The starting design was an 87-residue helical minibinder, modelled against a YCII-related domain-containing protein from Alphaproteobacteria. Every structure and binding outcome here was predicted by computation, and none was measured.

Target sequence: MPRYMALFVGSPEAFALSGWDKLDDGARKEREIQGMKAWGDWHEQNKSKAADEGGPLGKTKRVDSKGVSDISNNVAGYMIVEADSHDAAAQLFLNHPHFAIFPGDAVEIMPCNPIPRLEDIQ

Starting design: SPKMTLEKLAEFLLFGLLMWQSMFGPDGPSALQKMVEEALGITPEELEELLDEAMQDRAAAEELRQKIVEMFRRHPDIYEDLSRRMS

Computed backbone of the complex, before any changes:
């Protein structure tokens, strides 16, 4: 079954638009508990489709023509799902707690295309 | 309804703390991180370091999970409140 990478991304714009900084501590606590429960429920409903359940991503090292450096990027977590199509994979994440409850930006979904094998090239 | 065990709730809370740290870093205010800081008697900088270590090392993650389990034993009001809200 086809595999799709899902990246949980944030952005400073999405965080600012959420109004998270304007909530008081009680409201944040309610949102965080609500979000944690909703994410757990989403995971239980969808774990049979997970080829890799993924998780949070740590600090980023960049390697380029200038060597190794420490950078920030907007990718905070990942998972890999199996679905019948790219659109079907994307639809799994509609209203996901990452951006619907927590002040995340989006989930970005792309195919994990295998490298063609010699026997598959005719 | 069945109450979540201390071990299971600690797993959920650790996952939530790690996802928050990864997604929003130290600049995003989190009420759950603040609660853990106060209950463990540590600074925000100390919790950030523990979470960074837990992301990089499975033994550090297990150690932090055990600290959260012990936190729940010492603060049963926190455990009862979270367990009720998560069910």
């Amino acid at each position: 079954m086809p595999r799709y990478m899902a990246l949980f991304v944030g952005s400073p714009e999405a965080f600012a638009l959420s109004g998270w900084d304007k909530l008081d501590d009680g409201a944040r606590k309610e949102r965080e508990i609500q979000g944690m429960k909703a994410w757990g429920d989403w995971h239980e409903q969808n774990k049979s489709k997970a080829a890799d359940e993924g998780g949070p991503l740590g600090k980023t090292k960049r390697v380029d023509s200038k060597g190794v450096s420490d950078i920030s990027n907007n990718v905070a977590g990942y998972m890999i799902v199996e679905a019948d199509s790219h659109d079907a994979a994307a639809q799994l994440f509609l209203n996901h707690p990452h951006f619907a409850i927590f002040p995340g930006d989006a989930v970005e979904i792309m195919p994990c295309n295998p490298i063609p094998r010699l026997e598959d090239i005719q | 309804s069945p109450k979540m065990t201390l071990e299971k709730l600690a797993e959920f809370l650790l996952f939530g703390l790690l996802m928050w740290q990864s997604m929003f870093g130290p600049d995003g205010p989190s009420a759950l991180q603040k609660m853990v800081e106060e209950a463990l008697g540590i600074t925000p900088e100390e919790l950030e370091e523990l979470l960074d270590e837990a992301m990089q090392d499975r033994a550090a993650a297990e150690e932090l999970r055990q600290k959260i389990v012990e936190m729940f034993r010492r603060h049963p009001d926190i455990y009862e409140d979270l367990s009720r809200r998560m069910s």

Binder helix 1 supplied much of the interface. Its F15, L18 and M19 lay against target W39 and P56, its S22 hydrogen-bonded to the backbone of target L57 and A76, and its W20, M23 and F24 reached a patch including target F15, H98, F102 and P103. The following loop and the start of helix 2 hydrogen-bonded to target W20 and E32, while helix 5 covered target I33, M36 and K37. Binder K34, D52, D81 and R85 formed salt bridges with target D25, K59, K29 and E30, respectively.

Each design was compared with the parent sequence, meaning the best one up to that point. Below, target residues are labelled as such, and all others belong to the binder.

## Design 1

S22R/A31L/S87K was predicted to bind far more weakly than the starting design. In helix 1, arginine replaced the small S22, losing the hydrogen bond to target A76 but reaching target G58, N73 and V75. L31 in helix 2 added contact with target D25, and the terminal K87 made a backbone hydrogen bond to target K37. However, the K34 and D81 salt bridges disappeared, suggesting that the larger side chains disturbed the fit.

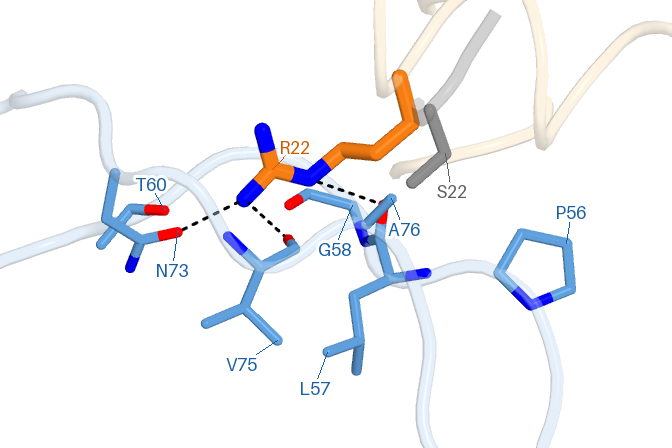
S22R is shown with target L57, G58, N73, V75 and A76, the old side chain in gray, the new in orange and target residues in blue. In every panel, a dashed line is a polar contact in that particular model; a bond that most other predictions lack is treated as absent in the text.

## Design 2

With F12W/M23K/R85Q, predicted binding was essentially unchanged, and the parent sequence stayed. In helix 1, W12 settled against target G40, and K23 preserved methionine's contacts with target A76 and H98, plausibly through its hydrocarbon stem. Q85 in helix 5 still touched target I33 but gave up the salt bridge to target E30, which therefore seemed dispensable.

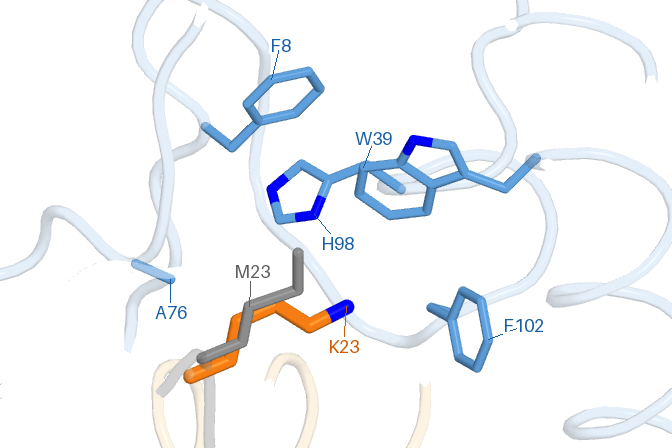
M23K is shown with target F8, W39, A76, H98 and F102.

## Design 3

S22I/P29S was inferior by the score. Isoleucine made nonpolar contact with target P56 and A76, but had no hydroxyl to bond with the target backbone. In the loop, S29 kept its backbone hydrogen bond to target W20 while losing the contact that proline's ring had made there. Either loss could have mattered.

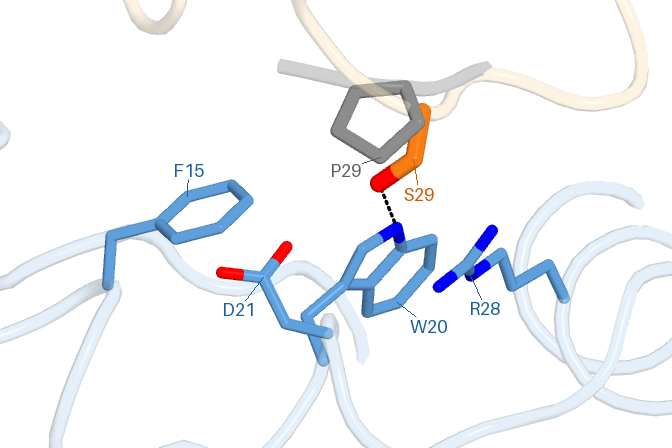
P29S is shown with target F15, W20, D21 and R28.

## Design 4

For L32P/L82V, predicted binding was greatly reduced, and the binder could not be placed reliably. L32 in helix 2 had touched target M36 and made a backbone hydrogen bond to target E32. Proline lacks the amide hydrogen for such a bond, making it a likely culprit, though shortening L82 in helix 5, beside target I33, may have contributed.

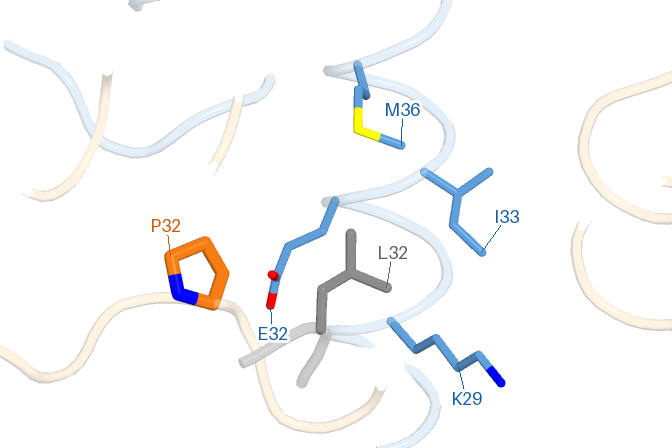
L32P, laid onto the parent sequence's pose, is shown with target K29, E32, I33 and M36.

## Design 5

M19N/M86I came out about level by the score and was not kept. N19 in helix 1 lost target W39 and only grazed target P56, while I86 in helix 5 lost target M36. New contacts, including F12 with target M36 and F24 with target F102, may have compensated for the two methionines.

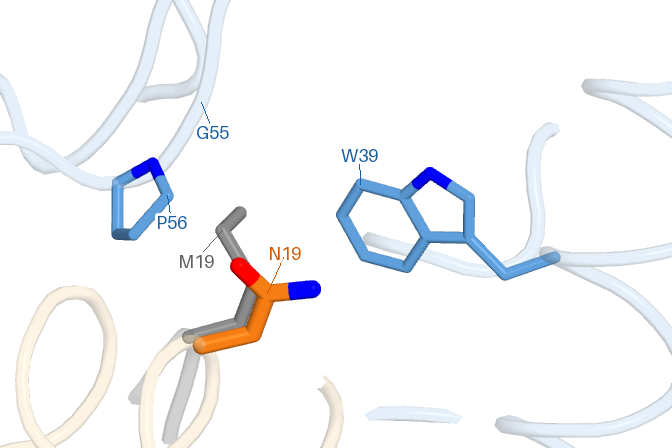
M19N is shown with target W39, G55 and P56.

## Design 6

F12M/D81N was predicted to bind more tightly and became the parent sequence. M12 in helix 1 only brushed target M36 and G40, as phenylalanine had, and N81 in helix 5 lost the salt bridge to target K29. M55 in helix 3 gained contact with target P56 and G58, but similar gains had appeared in design 2, so the contacts offered no clear explanation.

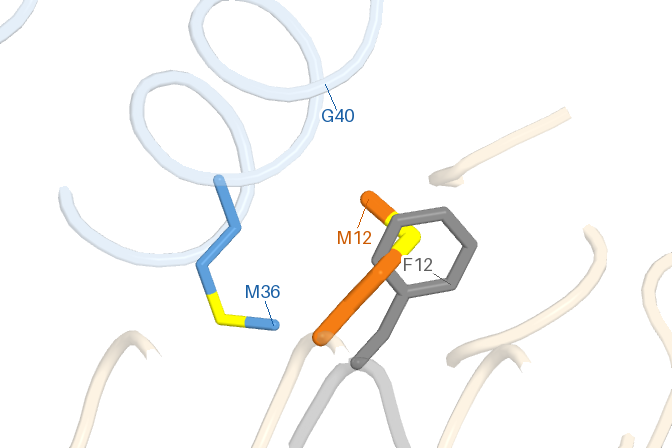
F12M is shown with target M36 and G40.

## Design 7

M23R/S30I/R85K was far inferior by the score. R23 still reached target G10 and A76, but no longer target H98. In the loop, I30 lay against target E32 without serine's hydrogen bond, and K85 kept target I33 but lost the bridge to target E30. Since design 2 had tolerated losing that bridge, positions 23 and 30 were the likelier causes.

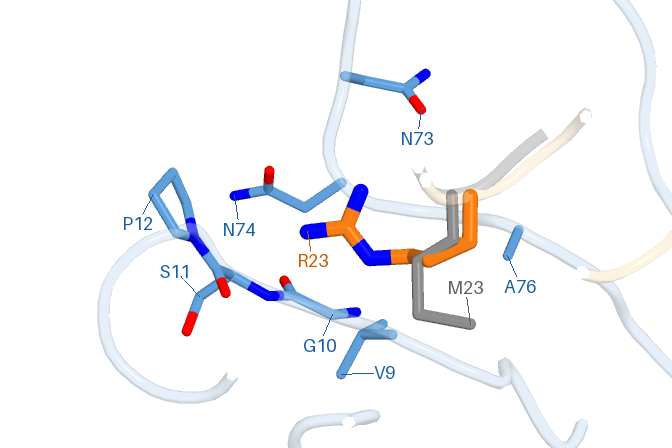
M23R is shown with target G10, P12, N73, N74 and A76.

## Design 8

Predicted binding fell sharply with L18V/M19I/S30T. V18 still met target P56, but I19 retained only target W39 from a group that had included target F8, P56, A76 and G77. T30 lost the hydrogen bond to target E32 despite having a hydroxyl, and the D52 salt bridge also vanished. All three new residues branch close to the backbone, which may have hindered the fit. Lost reach at position 19 alone seemed insufficient, since design 5 had tolerated asparagine there.

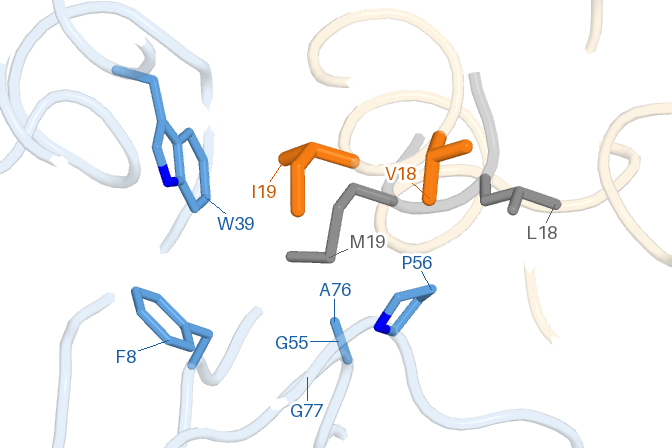
M19I and L18V are shown with target F8, W39, G55, P56, A76 and G77.

## Design 9

G28R/Q56I/N81D was superior by the score, and all three edits entered the parent sequence alongside M12. The loop glycine had made no lasting contact, whereas R28 offered a long side chain to the ring of target F15. D81 restored the salt bridge to target K29, and position 56 in helix 3 stayed clear of the target. Either new interaction could have helped.

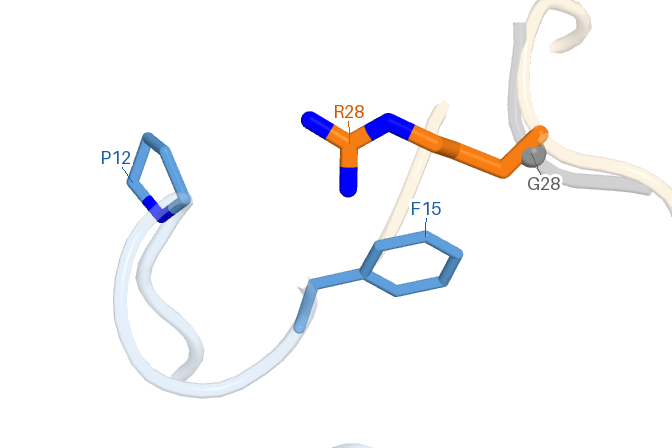
G28R is shown with target P12 and F15.

## Design 10

M23Q/D52L/M86N was predicted to bind more weakly. Q23 lost target H98, L52 in helix 3 could not pair with the charge of target K59, and the polar N86 withdrew from target M36 and K37. P29 also lost its hydrogen bond to target W20. New salt bridges, from K8 to target E44 and R28 to target D21, apparently did not make up the difference.

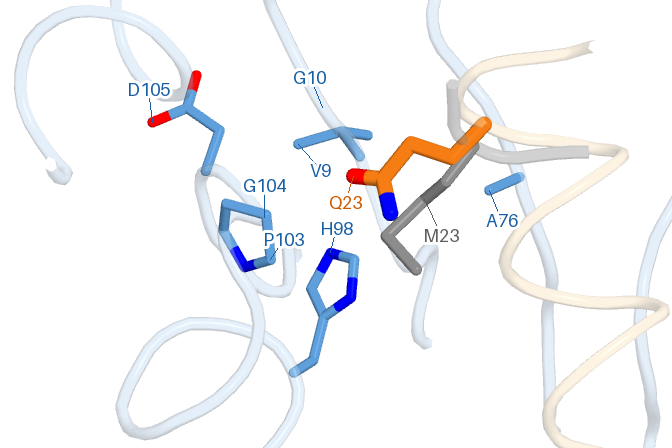
M23Q is shown with target G10, A76, H98, P103 and G104.

## Design 11

F24Q/R28M left predicted binding about the same and was not adopted. Q24 in helix 1 gave up the phenyl ring's contacts with target F15 and P103, while M28 touched target F15 as arginine had. This suggested that neither the ring at position 24 nor the charge at position 28 was essential.

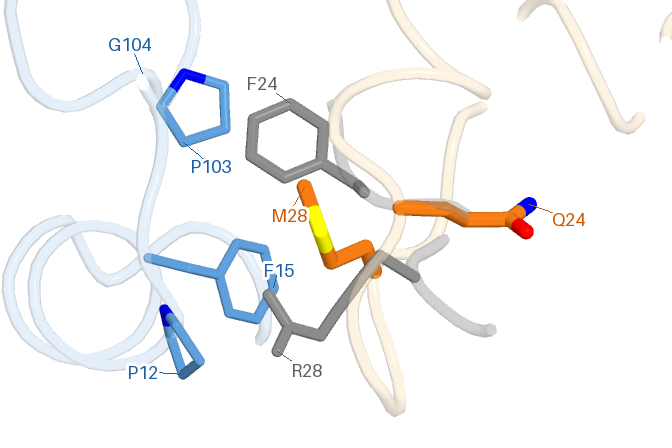
F24Q and R28M are shown with target P12, F15, P103 and G104.

## Design 12

With W20Y/L32Y, predicted binding was greatly reduced. Y20 in helix 1 gained a hydrogen bond to target W20 but lost target P103. The bulky Y32 spread onto target K29 and I33, yet lost the backbone hydrogen bond to target E32. As in design 4, disrupting that anchor may have been costly, although the smaller ring at position 20 could share the blame.

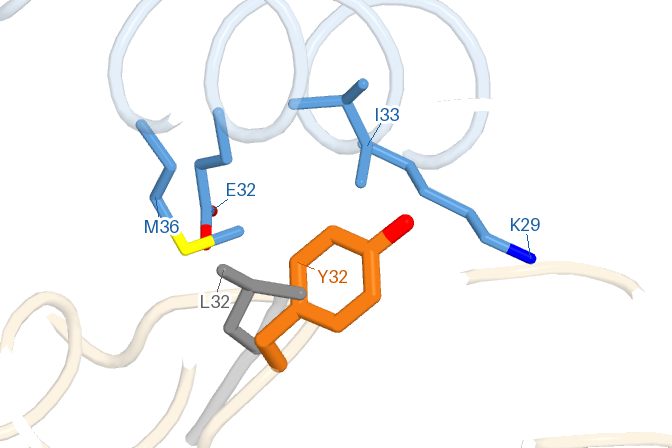
L32Y is shown with target K29, E32, I33 and M36.

## Design 13

M23V/L82W was roughly equal by the score, leaving the parent sequence in place. V23 kept target A76 and H98, so a long side chain was not needed to reach them. W82 extended from target I33 to target K29 and M36, but L32 and M86 each lost a contact, perhaps cancelling any gain.

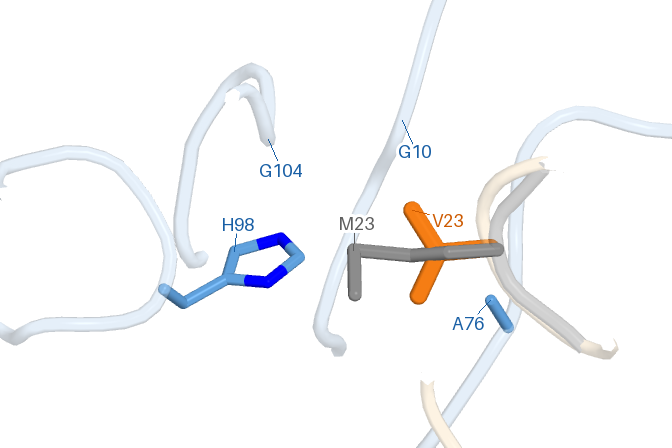
M23V is shown with target G10, A76, H98 and G104.

## Design 14

R28M/K34E reduced predicted binding. M28 again preserved the contact with target F15. In helix 2, E34 replaced a salt bridge with a negative charge close to the negative target D25. Because R28M had been tolerated in design 11, this repulsion was the more probable cause.

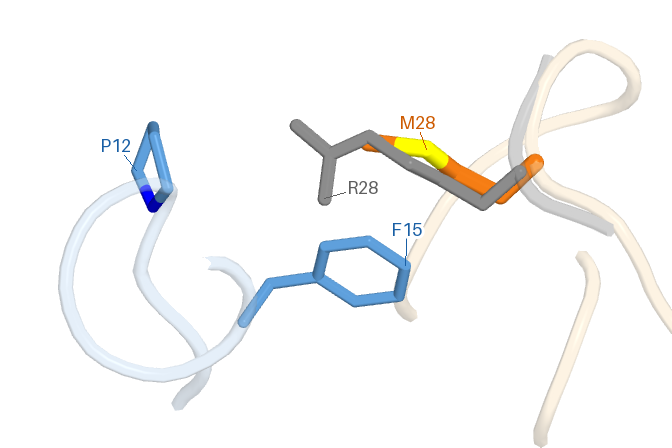
R28M is shown with target P12 and F15.

## Design 15

L18F/F24L/A31G was predicted to bind much more weakly. F18 and L24 kept their predecessors' partners, but G31, lacking a methyl group, lost target R28 and K29. Elsewhere, F15 lost target W39 and P56, and S22 lost its hydrogen bond to target A76. The larger F18 may have displaced helix 1, or glycine may have loosened helix 2.

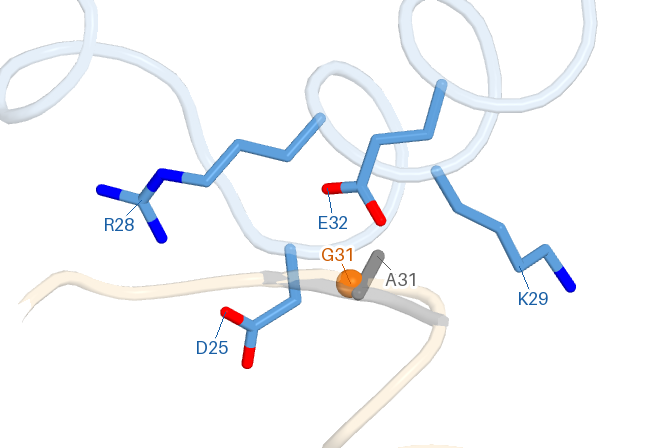
A31G is shown with target D25, R28, K29 and E32.

## Design 16

R28Y/D52A/S87A proved far inferior by the score. Y28 still touched target F15, and A87, like serine, only skimmed target K37. A52 lost the salt bridge to target K59, and nearby M55 separated from target P56 and L57. With design 10, this suggested that D52 helped secure helix 3, although it was never edited alone.

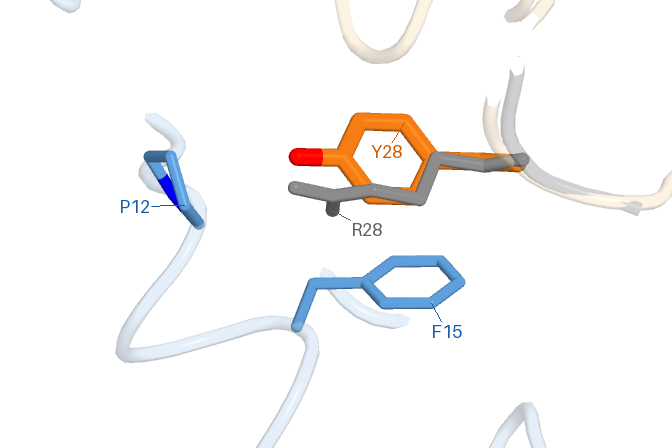
R28Y is shown with target P12 and F15.

## Design 17

Predicted binding was improved by G16F/M35E/K67Q, which became the parent sequence. Where glycine in helix 1 had made no stable contact, F16 reached target E32, M36 and F102, while W20 relinquished target F102. E35 in helix 2 added a salt bridge to target K29, and position 67 in helix 4 remained off the interface. Filling a gap and pairing a charge were both plausible contributors.

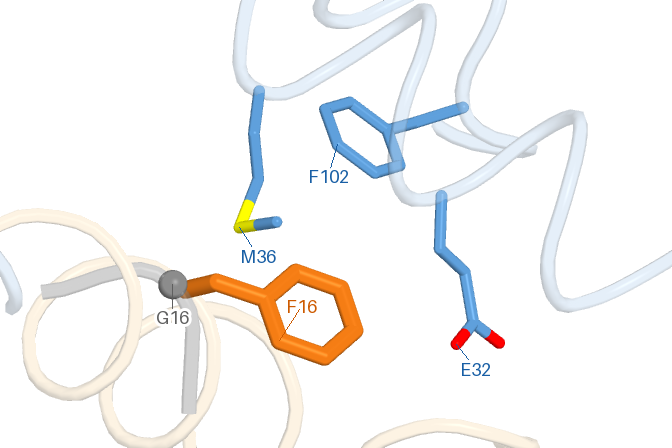
G16F is shown with target E32, M36 and F102.

## Design 18

F15D/R28N/M86F was predicted to bind far more weakly. D15 put a charge where an aromatic ring had met the nonpolar target W39 and P56, and lost both contacts. N28 still touched target F15, but neighbouring P29 and S30 lost their hydrogen bonds. F86 added target I33 to its partners, which evidently could not offset the losses.

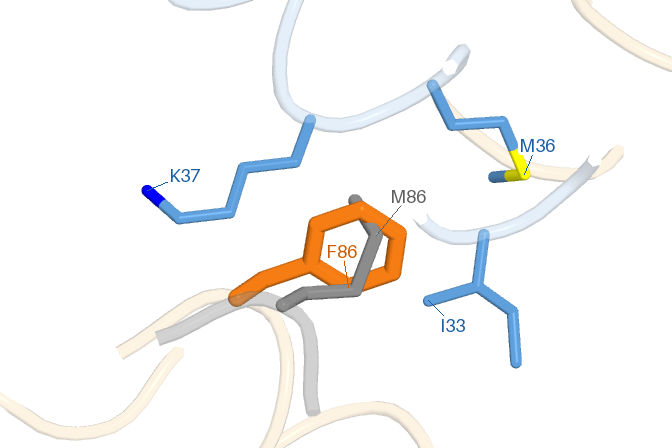
M86F is shown with target I33, M36 and K37.

## The final design

Design 17 was the best overall, carrying F12M/G16F/G28R/M35E/Q56I/K67Q relative to the start. It was far superior to the starting design by the score, and its interface was predicted with confidence.

Final sequence: SPKMTLEKLAEMLLFFLLMWQSMFGPDRPSALQKEVEEALGITPEELEELLDEAMIDRAAAEELRQQIVEMFRRHPDIYEDLSRRMS

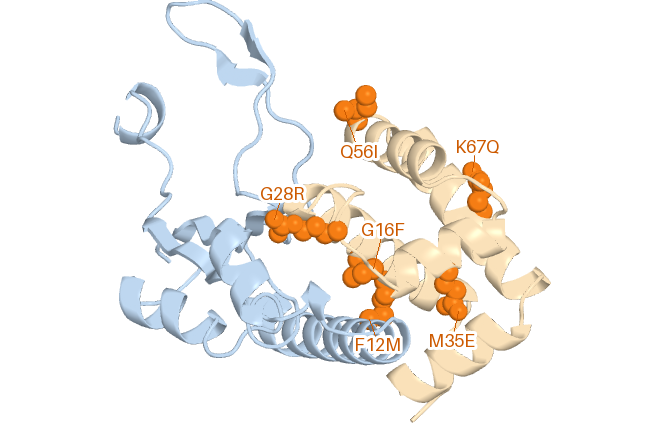
The whole final complex is shown with the target in pale blue, the binder in pale orange and side chains that differ from the start as orange spheres.

## What the target wants

Because edits always came in groups, preferences at single positions remain inferences. The predictions favored a largely nonpolar face on helix 1: F15 and L18 toward target W39 and P56, F16 toward target M36 and F102, and W20 toward target W20 and P103. At position 23, methionine, lysine and valine kept contact with target H98 and were tolerated, whereas arginine and glutamine lost it in inferior designs. Positions 19, 24 and 82 allowed some variation.

They also favored small hydrogen-bonding serines at positions 22 and 30, and A31 and L32 presenting their backbone to target E32. Arginine or methionine at position 28 suited target F15. Around the edge, the preferred charges were complementary: positive K34 for target D25, negative D52 for target K59, and negative E35 and D81 for target K29.

The changes to avoid, by these predictions, were a charge at position 15, an acid at 34, loss of the acid at 52, larger side chains at 22 or 30, and proline or tyrosine at 32. Added contacts seldom appeared to pay when they came at the expense of the hydrogen bonds and salt bridges already seating the binder.